Antibody substitutions against a DUF5611 domain protein

The surface that the antibody covers on this DUF5611 domain-containing protein from Thermoplasmatales spans two helical stretches, neighboring strands and loops, and the N-terminus. All structures and binding effects described here come from computation rather than measurement, and they may be mistaken.

Target sequence: MVRDYPVKRNFKTDLETLLSKCRTYDPEANARDGHIFMSVPGLKRIEIYAEGKKIFVTTETDTGYREPEKTVKIYNALIEDLTGYSAKERKKMLTK

Starting antibody Fv: VH: QVQLVQSGAEVKKPGSSVKVSCKASGYDFDFDVINWVRQAPGQGLEWMGRVDLFFIQIDYAEKFKKRVTITADKSTSTAYMELSSLRSEDTAVYYCARRLPFGYSLEYWGQGTLVTVSS VL: EIVLTQSPDFQSVTPKEKVTITCSANSAVDEIYWYQQKPDQSPKLWVHGNSDLASGVPSRFSGSGSGTDFTLTINSLEAEDAATYYCHHQDDSSQTFGGGTKVEIK

Predicted structure:
């Protein structure tokens, strides 16, 4: 499922900047056709791209992974690093 | 310790509605995906829908989506399932069951709520 | 839409004998989960994914399979194993349970 996240005004969304941040989570993160591909514990595939001041994220869950609470923490940290918005700030935006 | 405690048994007339509660304790409710599953007497398990508190999303089984409303109240750590236009075939035990995002096993189940629909 | 077909619907088995329960999907799935349910109780998660036992599940239980065909096995049936067993699969928008297999002590 594809999720979109707004990016703070002072955060860059160019591919090289995003890829550099992603590589702090997955040193093997790579880019292809403007999209970043990576994995973290619990998510065997994450695909990320930017359009304007939004990033678009698709995930494929490793359903055999036993520590989904760790996965949630890693995912929230990644999205905050890419966008500048914390999980709490993002939930506030969605719930009006 | 994780606990899901549901509201008590109900007897309802056909055409009415029922709202079942599922109160979570012993963990952080903010990340939960609460599923609703029912079981008619002598029958198997039937998924009705879920509320995802992490991604802020609600999904309904096609069979129920016209009659079911699923909600949650974070201040009380409680999820709700309301089934309207009740019929006799809606007589069942209704369960809530919890998982986290990025995990698909239903690890924790409420005790079940018997709803009996009779004239 | 994924449909899970369990077999058999019912088994009556002599204590200490082997029980085999199958779950067949109408198309390939990555993971299935098994639940044990005793009369008047909530289901309990029994097997994570295809083969990993949930906490507290006795080692006489084993899960196996991949693709479309999955099996839950009880190597030597004990009295407390008498229950109904369900297989389960979900995706991002929906979930499916098998019809269940009731296991009784003969």
């Amino acid at each position: 499922m594809v999720r979109d996240y707004p990016v703070k005004r002072n955060f860059k969304t160019d591919l090289e900047t995003l890829l550099s941040k992603c590589r702090t989570y997955d040193p093997e993160a790579n880019a292809r056709d403007g999209h970043i591909f990576m994995s973290v514990p619990g998510l065997k595939r994450i695909e990320i791209y930017a359009e304007g001041k939004k990033i678009f994220v698709t995930t494929e869950t490793d359903t055999g992974y036993r520590e989904p609470e760790k996965t949630v923490k890693i995912y929230n940290a990644l999205i905050e690093d890419l966008t500048g918005y914390s999980a709490k700030e993002r939930k506030k935006m969605l719930t009006k | 310790q994780v606990q899901l405690v549901q509201s008590g048994a109900e007897v309802k007339k056909p055409g009415s509605s029922v709202k079942v509660s599922c109160k979570a304790s012993g963990y952080d409710f903010d990340f939960d995906v609460i599923n609703w599953v029912r079981q008619a007497p002598g029958q198997g398990l039937e998924w009705m829908g879920r509320v995802d508190l992490f991604f802020i999303q609600i999904d309904y089984a096609e069979k129920f989506k016209k009659r079911v409303t699923i909600t949650a109240d974070k201040s009380t750590s409680t999820a709700y399932m309301e089934l309207s236009s009740l019929r006799s075939e809606d007589t069942a035990v209704y369960y809530c069951a919890r998982r986290l995002p990025f995990g698909y096993s239903l690890e924790y189940w409420g005790q079940g709520t018997l709803v009996t629909v009779s004239s | 839409e994924i449909v899970l077909t369990q077999s058999p619907d019912f088994q009556s088995v002599t204590p200490k004998e082997k029980v085999t329960i199958t779950c067949s999907a109408n198309s390939a799935v990555d993971e299935i989960y098994w639940y044990q349910q005793k009369p008047d109780q909530s289901p309990k998660l029994w097997v994570h994914g295809n083969s990993d036992l949930a906490s507290g599940v006795p080692s006489r239980f084993s899960g196996s399979g991949s693709g479309t065909d999955f099996t839950l096995t009880i190597n030597s049936l004990e009295a407390e194993d008498a229950a109904t067993y369900y297989c389960h699969h979900q995706d991002d928008s929906s979930q499916t349970f098998g019809g269940g297999t009731k296991v009784e002590i003969k």

Numbering runs sequentially along each chain. Antibody residues are marked VH or VL, and unmarked three-letter residues belong to the target. Each mutant is built on and compared with the baseline, the best design up to that point.

The first mutant changes VH phenylalanine 55 to arginine and VH glycine 103 to asparagine. The phenylalanine rests against Arg3 and Tyr75, while the glycine grazes Pro68. The pair is predicted to bind much worse, and no reliable complex emerges. A positive charge beside Arg3 may be repelled, or asparagine may crowd Pro68, but the effects cannot be separated.

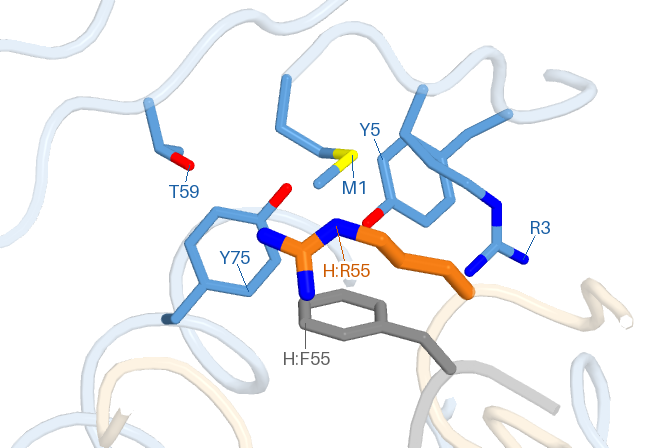
VH phenylalanine 55 to arginine near Arg3 and Tyr75, with the old side chain gray, the new one orange and target residues blue. Only one of the repeated predictions is pictured each time, with dashes for its possible hydrogen bonds; the text follows the consensus of the predictions, so the two can differ.

In CDR-H2, VH glutamine 57 to threonine replaces a residue that lies against Met1 and hydrogen-bonds to Arg3. The substitution is predicted to be tolerated, with no gain. The shorter threonine only brushes Arg3, suggesting that the glutamine's contacts contribute little overall.

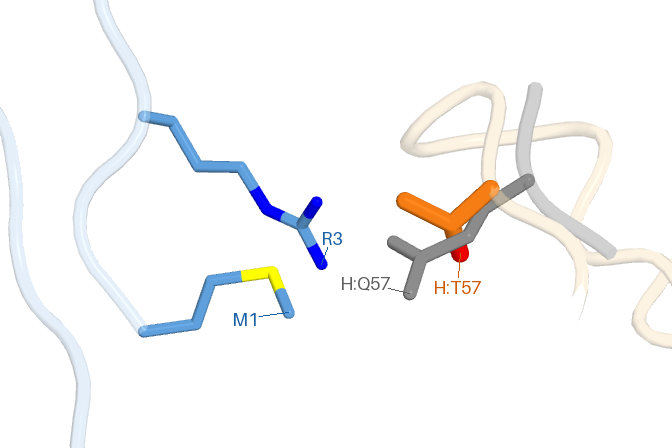
VH glutamine 57 to threonine beside Met1 and Arg3.

Next, VH leucine 53 to asparagine accompanies VL glutamate 31 to lysine. The leucine makes a backbone hydrogen bond to Lys91. The glutamate sits against Thr63 and hydrogen-bonds to it and to the Gly64 backbone. Expected affinity is about unchanged, so the baseline stays. Asparagine keeps the backbone bond, while lysine touches Thr63 without either hydrogen bond. New contacts may compensate: VH Asp30 gains packing and a salt bridge with Lys91, and VL Asp30 hydrogen-bonds to Thr63.

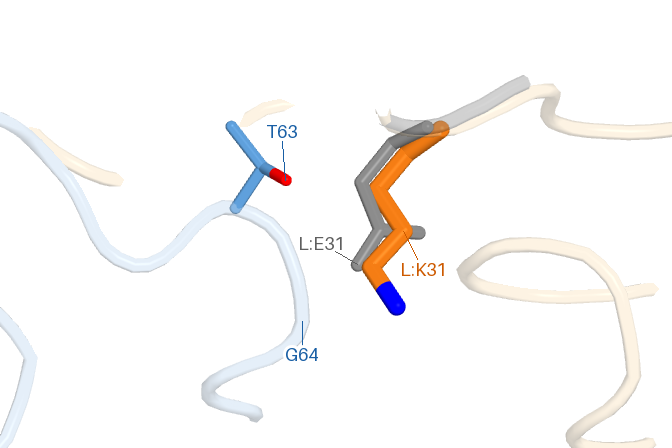
VL glutamate 31 to lysine beside Thr63 and Gly64.

Two CDR-H3 aromatics change together, VH phenylalanine 102 to histidine and VH tyrosine 104 to alanine. The phenylalanine nestles among Leu43, Thr71, Val72 and Tyr75, and the tyrosine leans on Thr63. The calculation strongly disfavors this mutant and cannot place it with confidence. Putting a polar ring into a largely hydrophobic site and removing a neighboring ring could each be costly.

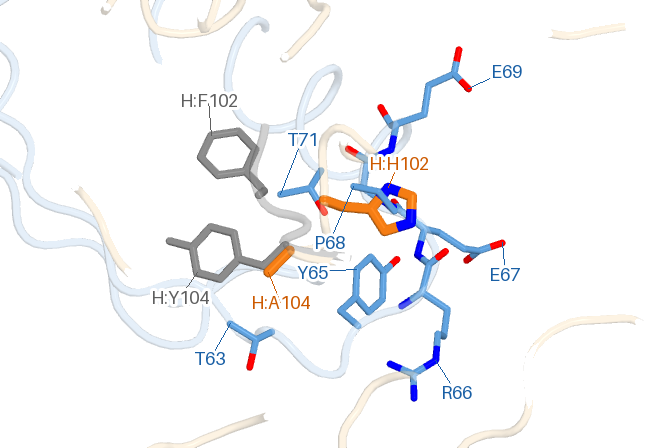
VH phenylalanine 102 to histidine and tyrosine 104 to alanine, laid onto the baseline pose near Thr63, Pro68 and Thr71.

VH isoleucine 56 to valine is paired with VH leucine 100 to arginine. The isoleucine contacts Leu94 and Thr95, and the leucine covers Pro68 and Glu69. The combination is expected to reduce affinity, and its binding mode is uncertain. Valine has one carbon fewer to pack with, and arginine may fit poorly over Pro68 despite the nearby negative charge.

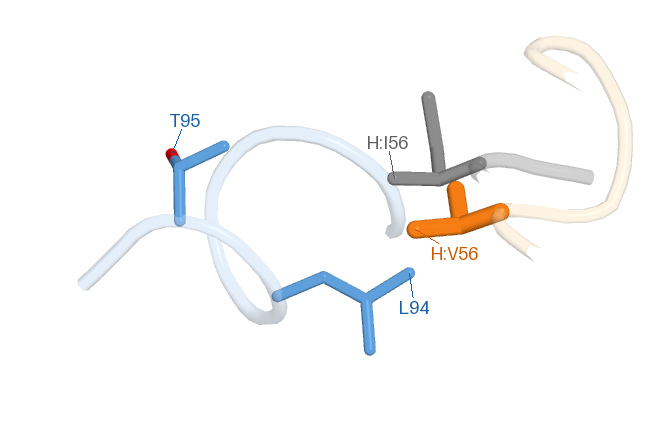
VH isoleucine 56 to valine next to Leu94 and Thr95.

Another mutant takes VH phenylalanine 31 to lysine and VH phenylalanine 55 to leucine. The former touches Val72, and the latter Arg3 and Tyr75. Together the substitutions are predicted to be very damaging, leaving no dependable model of the complex. Lysine brings charge to a nonpolar contact, and leucine lacks the flat face that suits arginine and tyrosine neighbors. Either could be responsible.

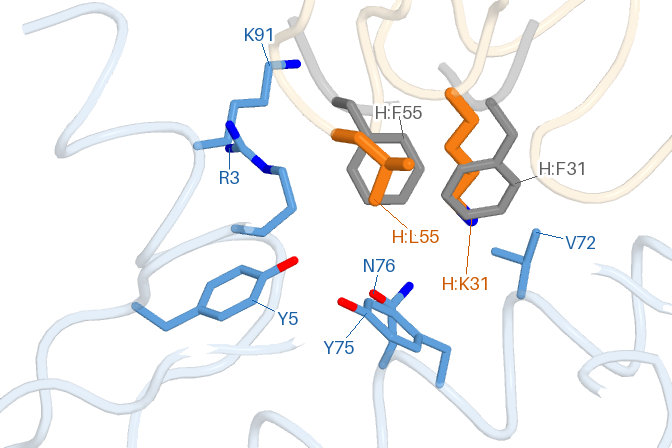
VH phenylalanine 31 to lysine and phenylalanine 55 to leucine, with Arg3, Val72, Tyr75 and Lys91.

VH phenylalanine 31 to isoleucine alters that same Val72 contact on its own. This mutant is predicted to bind better and becomes the baseline. Isoleucine still meets Val72, so the position evidently needs no ring. A compact hydrophobic side chain may fit the helix more comfortably, though no new contact accounts for the gain.

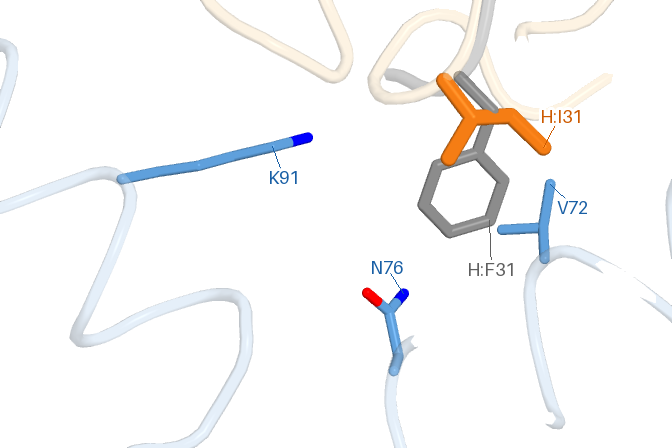
VH phenylalanine 31 to isoleucine near Val72, Asn76 and Lys91.

Back in CDR-H2, VH phenylalanine 54 to glutamate is combined with VH phenylalanine 55 to glutamine. The first ring lies across Val72, Tyr75 and Asn76, and the second adjoins Arg3 and Tyr75. A large loss of affinity is expected, and no convincing bound arrangement is found. Flexible polar side chains probably cannot replace the broad nonpolar surface these rings present to the helix.

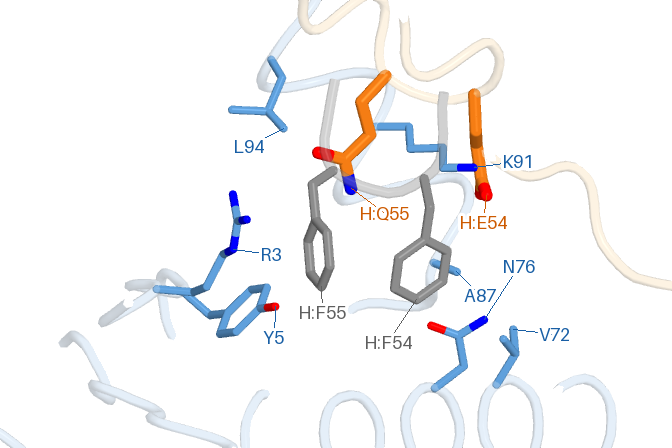
VH phenylalanine 54 to glutamate and phenylalanine 55 to glutamine, laid onto the baseline pose near Arg3, Val72 and Asn76.

In CDR-L1, VL glutamate 31 to alanine trims a side chain that packs and hydrogen-bonds with Thr63. The change is predicted to be advantageous and is carried forward. Alanine keeps the packing without the bond, as lysine does in the earlier double mutant. Perhaps the bond does not repay the cost of partly shielding a carboxylate from water.

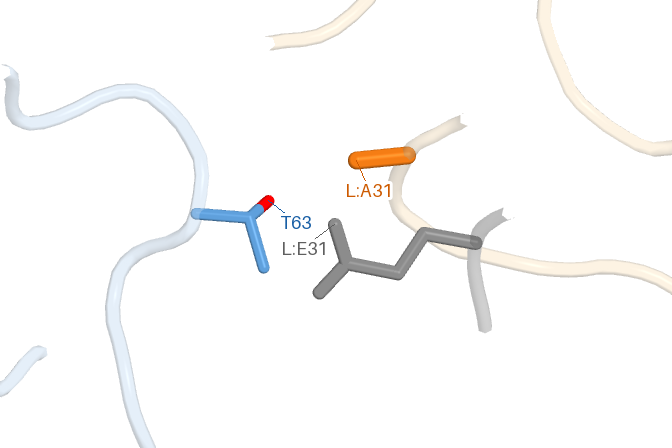
VL glutamate 31 to alanine beside Thr63.

VH phenylalanine 102 to tyrosine adds a hydroxyl to the ring held among Leu43, Thr71, Val72 and Tyr75. Binding is predicted to be much worse. The antibody adopts a different pose, in which the tyrosine contacts Pro68 instead. The original site probably lacks either room or a hydrogen-bonding partner for the hydroxyl.

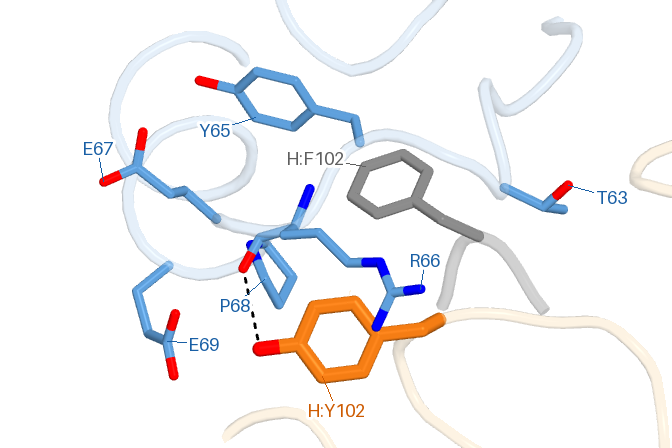
VH phenylalanine 102 to tyrosine, with the baseline superposed on the mutant near Tyr65, Pro68 and Glu69.

The same VH phenylalanine 102 to tyrosine is then joined by VH glycine 103 to glutamate, at a position that lightly touches Thr61 and Pro68. This pair is heavily disfavored by the calculation, and the pose shifts. Tyrosine lies against Thr61, Tyr65, Pro68 and Thr71, hydrogen-bonding to the last, while glutamate finds no steady partner. VH Trp47 reaches Met1, VH Phe54 reaches Thr71, and VH Phe55 makes a backbone hydrogen bond to Tyr5. However, VH Phe54 leaves Tyr75 and Asn76, and VH Leu53 loses its bond to Lys91. The new contacts apparently cannot replace the original grip on the helices.

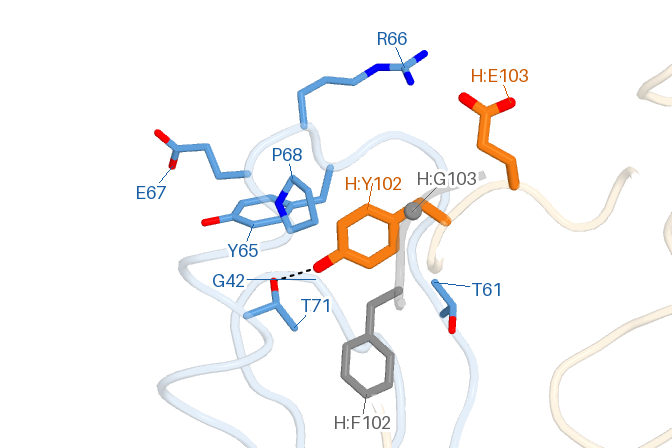
VH phenylalanine 102 to tyrosine and glycine 103 to glutamate near Thr61, Tyr65, Pro68 and Thr71.

VL tyrosine 33 to glutamate replaces a ring that only skims Thr63. The mutant is predicted to bind worse. Glutamate makes no lasting target contact, and the salt bridge from VL Asp52 to Arg66 disappears. The tyrosine may act indirectly, by supporting the surrounding loops.

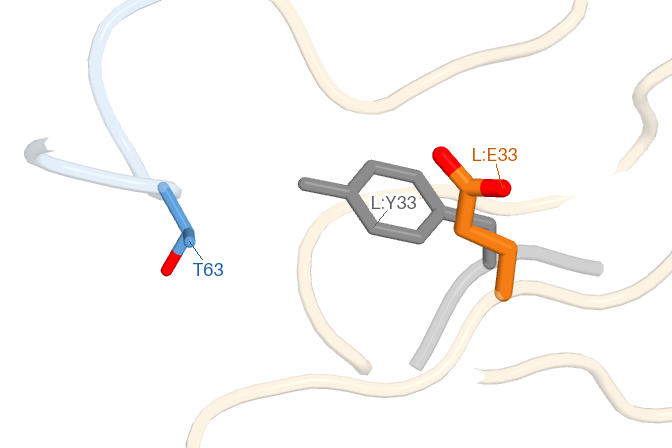
VL tyrosine 33 to glutamate near Thr63.

VL tyrosine 33 to asparagine puts an uncharged side chain at that glancing Thr63 contact. It is expected to reduce affinity sharply. Asparagine also fails to engage the target, and two like-charge pairs separate, VH Lys74 from Lys91 and VL Asp30 from Glu60. That should help if anything, so the contacts leave the result unexplained. Both replacements are consistent with a structural role for the ring.

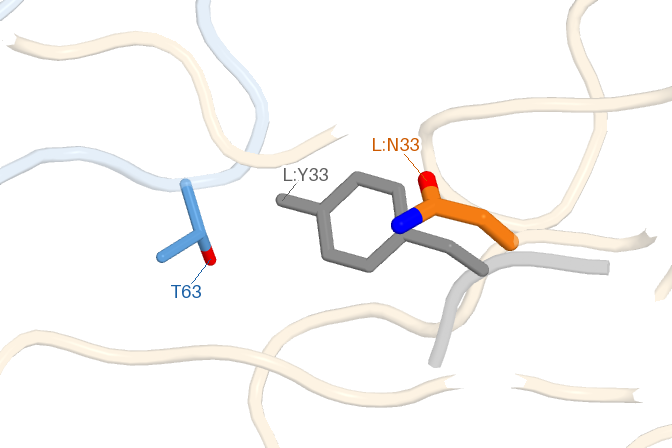
VL tyrosine 33 to asparagine near Thr63.

VH phenylalanine 54 to lysine changes only the residue spanning Val72, Tyr75 and Asn76. The prediction is that this is severely damaging, with no trustworthy placement of the antibody. As with the glutamate-containing mutant, the likely problem is a charge where hydrophobic packing is needed, here perhaps aggravated by nearby Arg90 and Lys91.

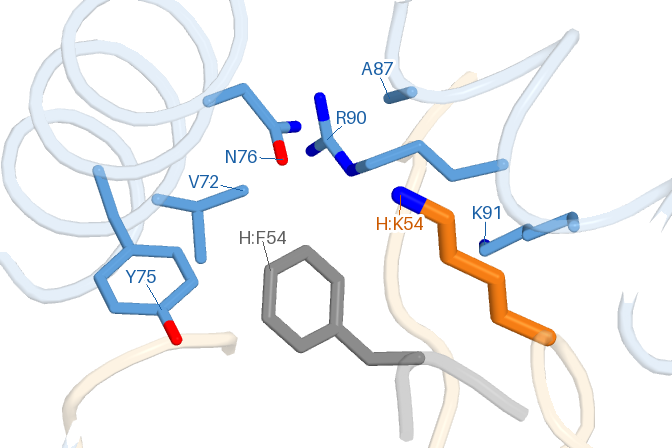
VH phenylalanine 54 to lysine, laid onto the baseline pose near Val72, Tyr75, Asn76, Arg90 and Lys91.

VH glutamine 57 to glutamate comes with VH glycine 103 to alanine. The glutamine contacts Met1 and hydrogen-bonds to Arg3, and the glycine just reaches Thr61 and Pro68. The pair is expected to enhance affinity, and both substitutions enter the baseline. Glutamate forms a salt bridge with Arg3, giving up the Met1 contact, and alanine settles against Pro68. Charge pairing and a filled gap are both plausible benefits, but neither is tested alone.

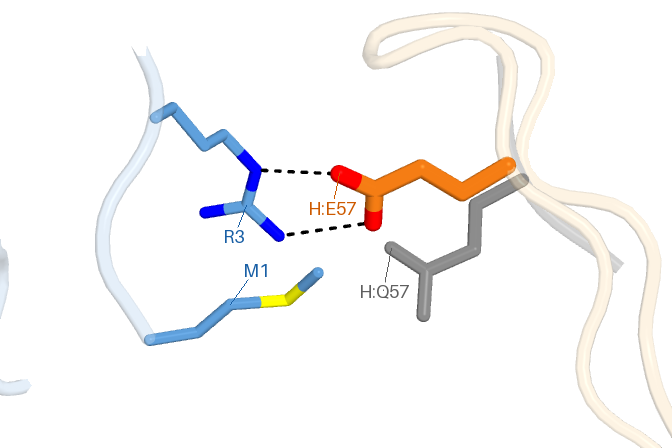
VH glutamine 57 to glutamate beside Met1 and Arg3.

VH serine 105 to alanine affects a CDR-H3 residue with no consistent target contact. The substitution is predicted to be neutral and is not kept. Alanine also stays clear of the target, which probably explains the lack of effect.

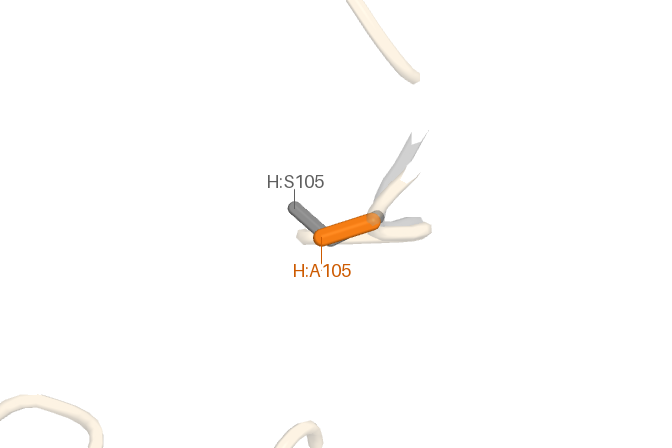
VH serine 105 to alanine, with no target residue close enough to draw.

The best design overall carries VH Ile31, VH Glu57, VH Ala103 and VL Ala31. It is predicted to bind far better than the starting antibody, and its interface is modelled with confidence.

Final antibody Fv: VH: QVQLVQSGAEVKKPGSSVKVSCKASGYDFDIDVINWVRQAPGQGLEWMGRVDLFFIEIDYAEKFKKRVTITADKSTSTAYMELSSLRSEDTAVYYCARRLPFAYSLEYWGQGTLVTVSS VL: EIVLTQSPDFQSVTPKEKVTITCSANSAVDAIYWYQQKPDQSPKLWVHGNSDLASGVPSRFSGSGSGTDFTLTINSLEAEDAATYYCHHQDDSSQTFGGGTKVEIK

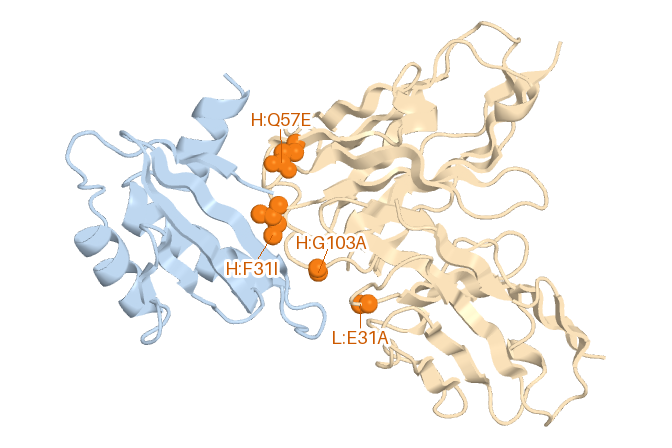
The final complex, with the target pale blue, the antibody pale orange and the substituted side chains as orange spheres.

The predictions favor a hydrophobic core over Val72 and Tyr75, built from phenylalanines at VH 54 and VH 102 and a compact isoleucine at VH 31. VH Phe55 also looks worth keeping, although it is only ever replaced alongside another residue. With the same caveat, VH Ile56 suits Leu94 and Thr95, VH Leu100 suits Pro68, and VH Tyr104 suits Thr61 and Thr63.

Around this core, the favored design pairs acidic residues with basic ones: VH Glu57 with Arg3, VL Asp30 with Lys44, and VL Asp52 with Arg66. It places alanine at VH 103 against Pro68 and at VL 31 against Thr63. The predictions argue against charge at VH 54, even one added hydroxyl at VH 102, and smaller polar replacements for VL Tyr33, however little that ring touches the target.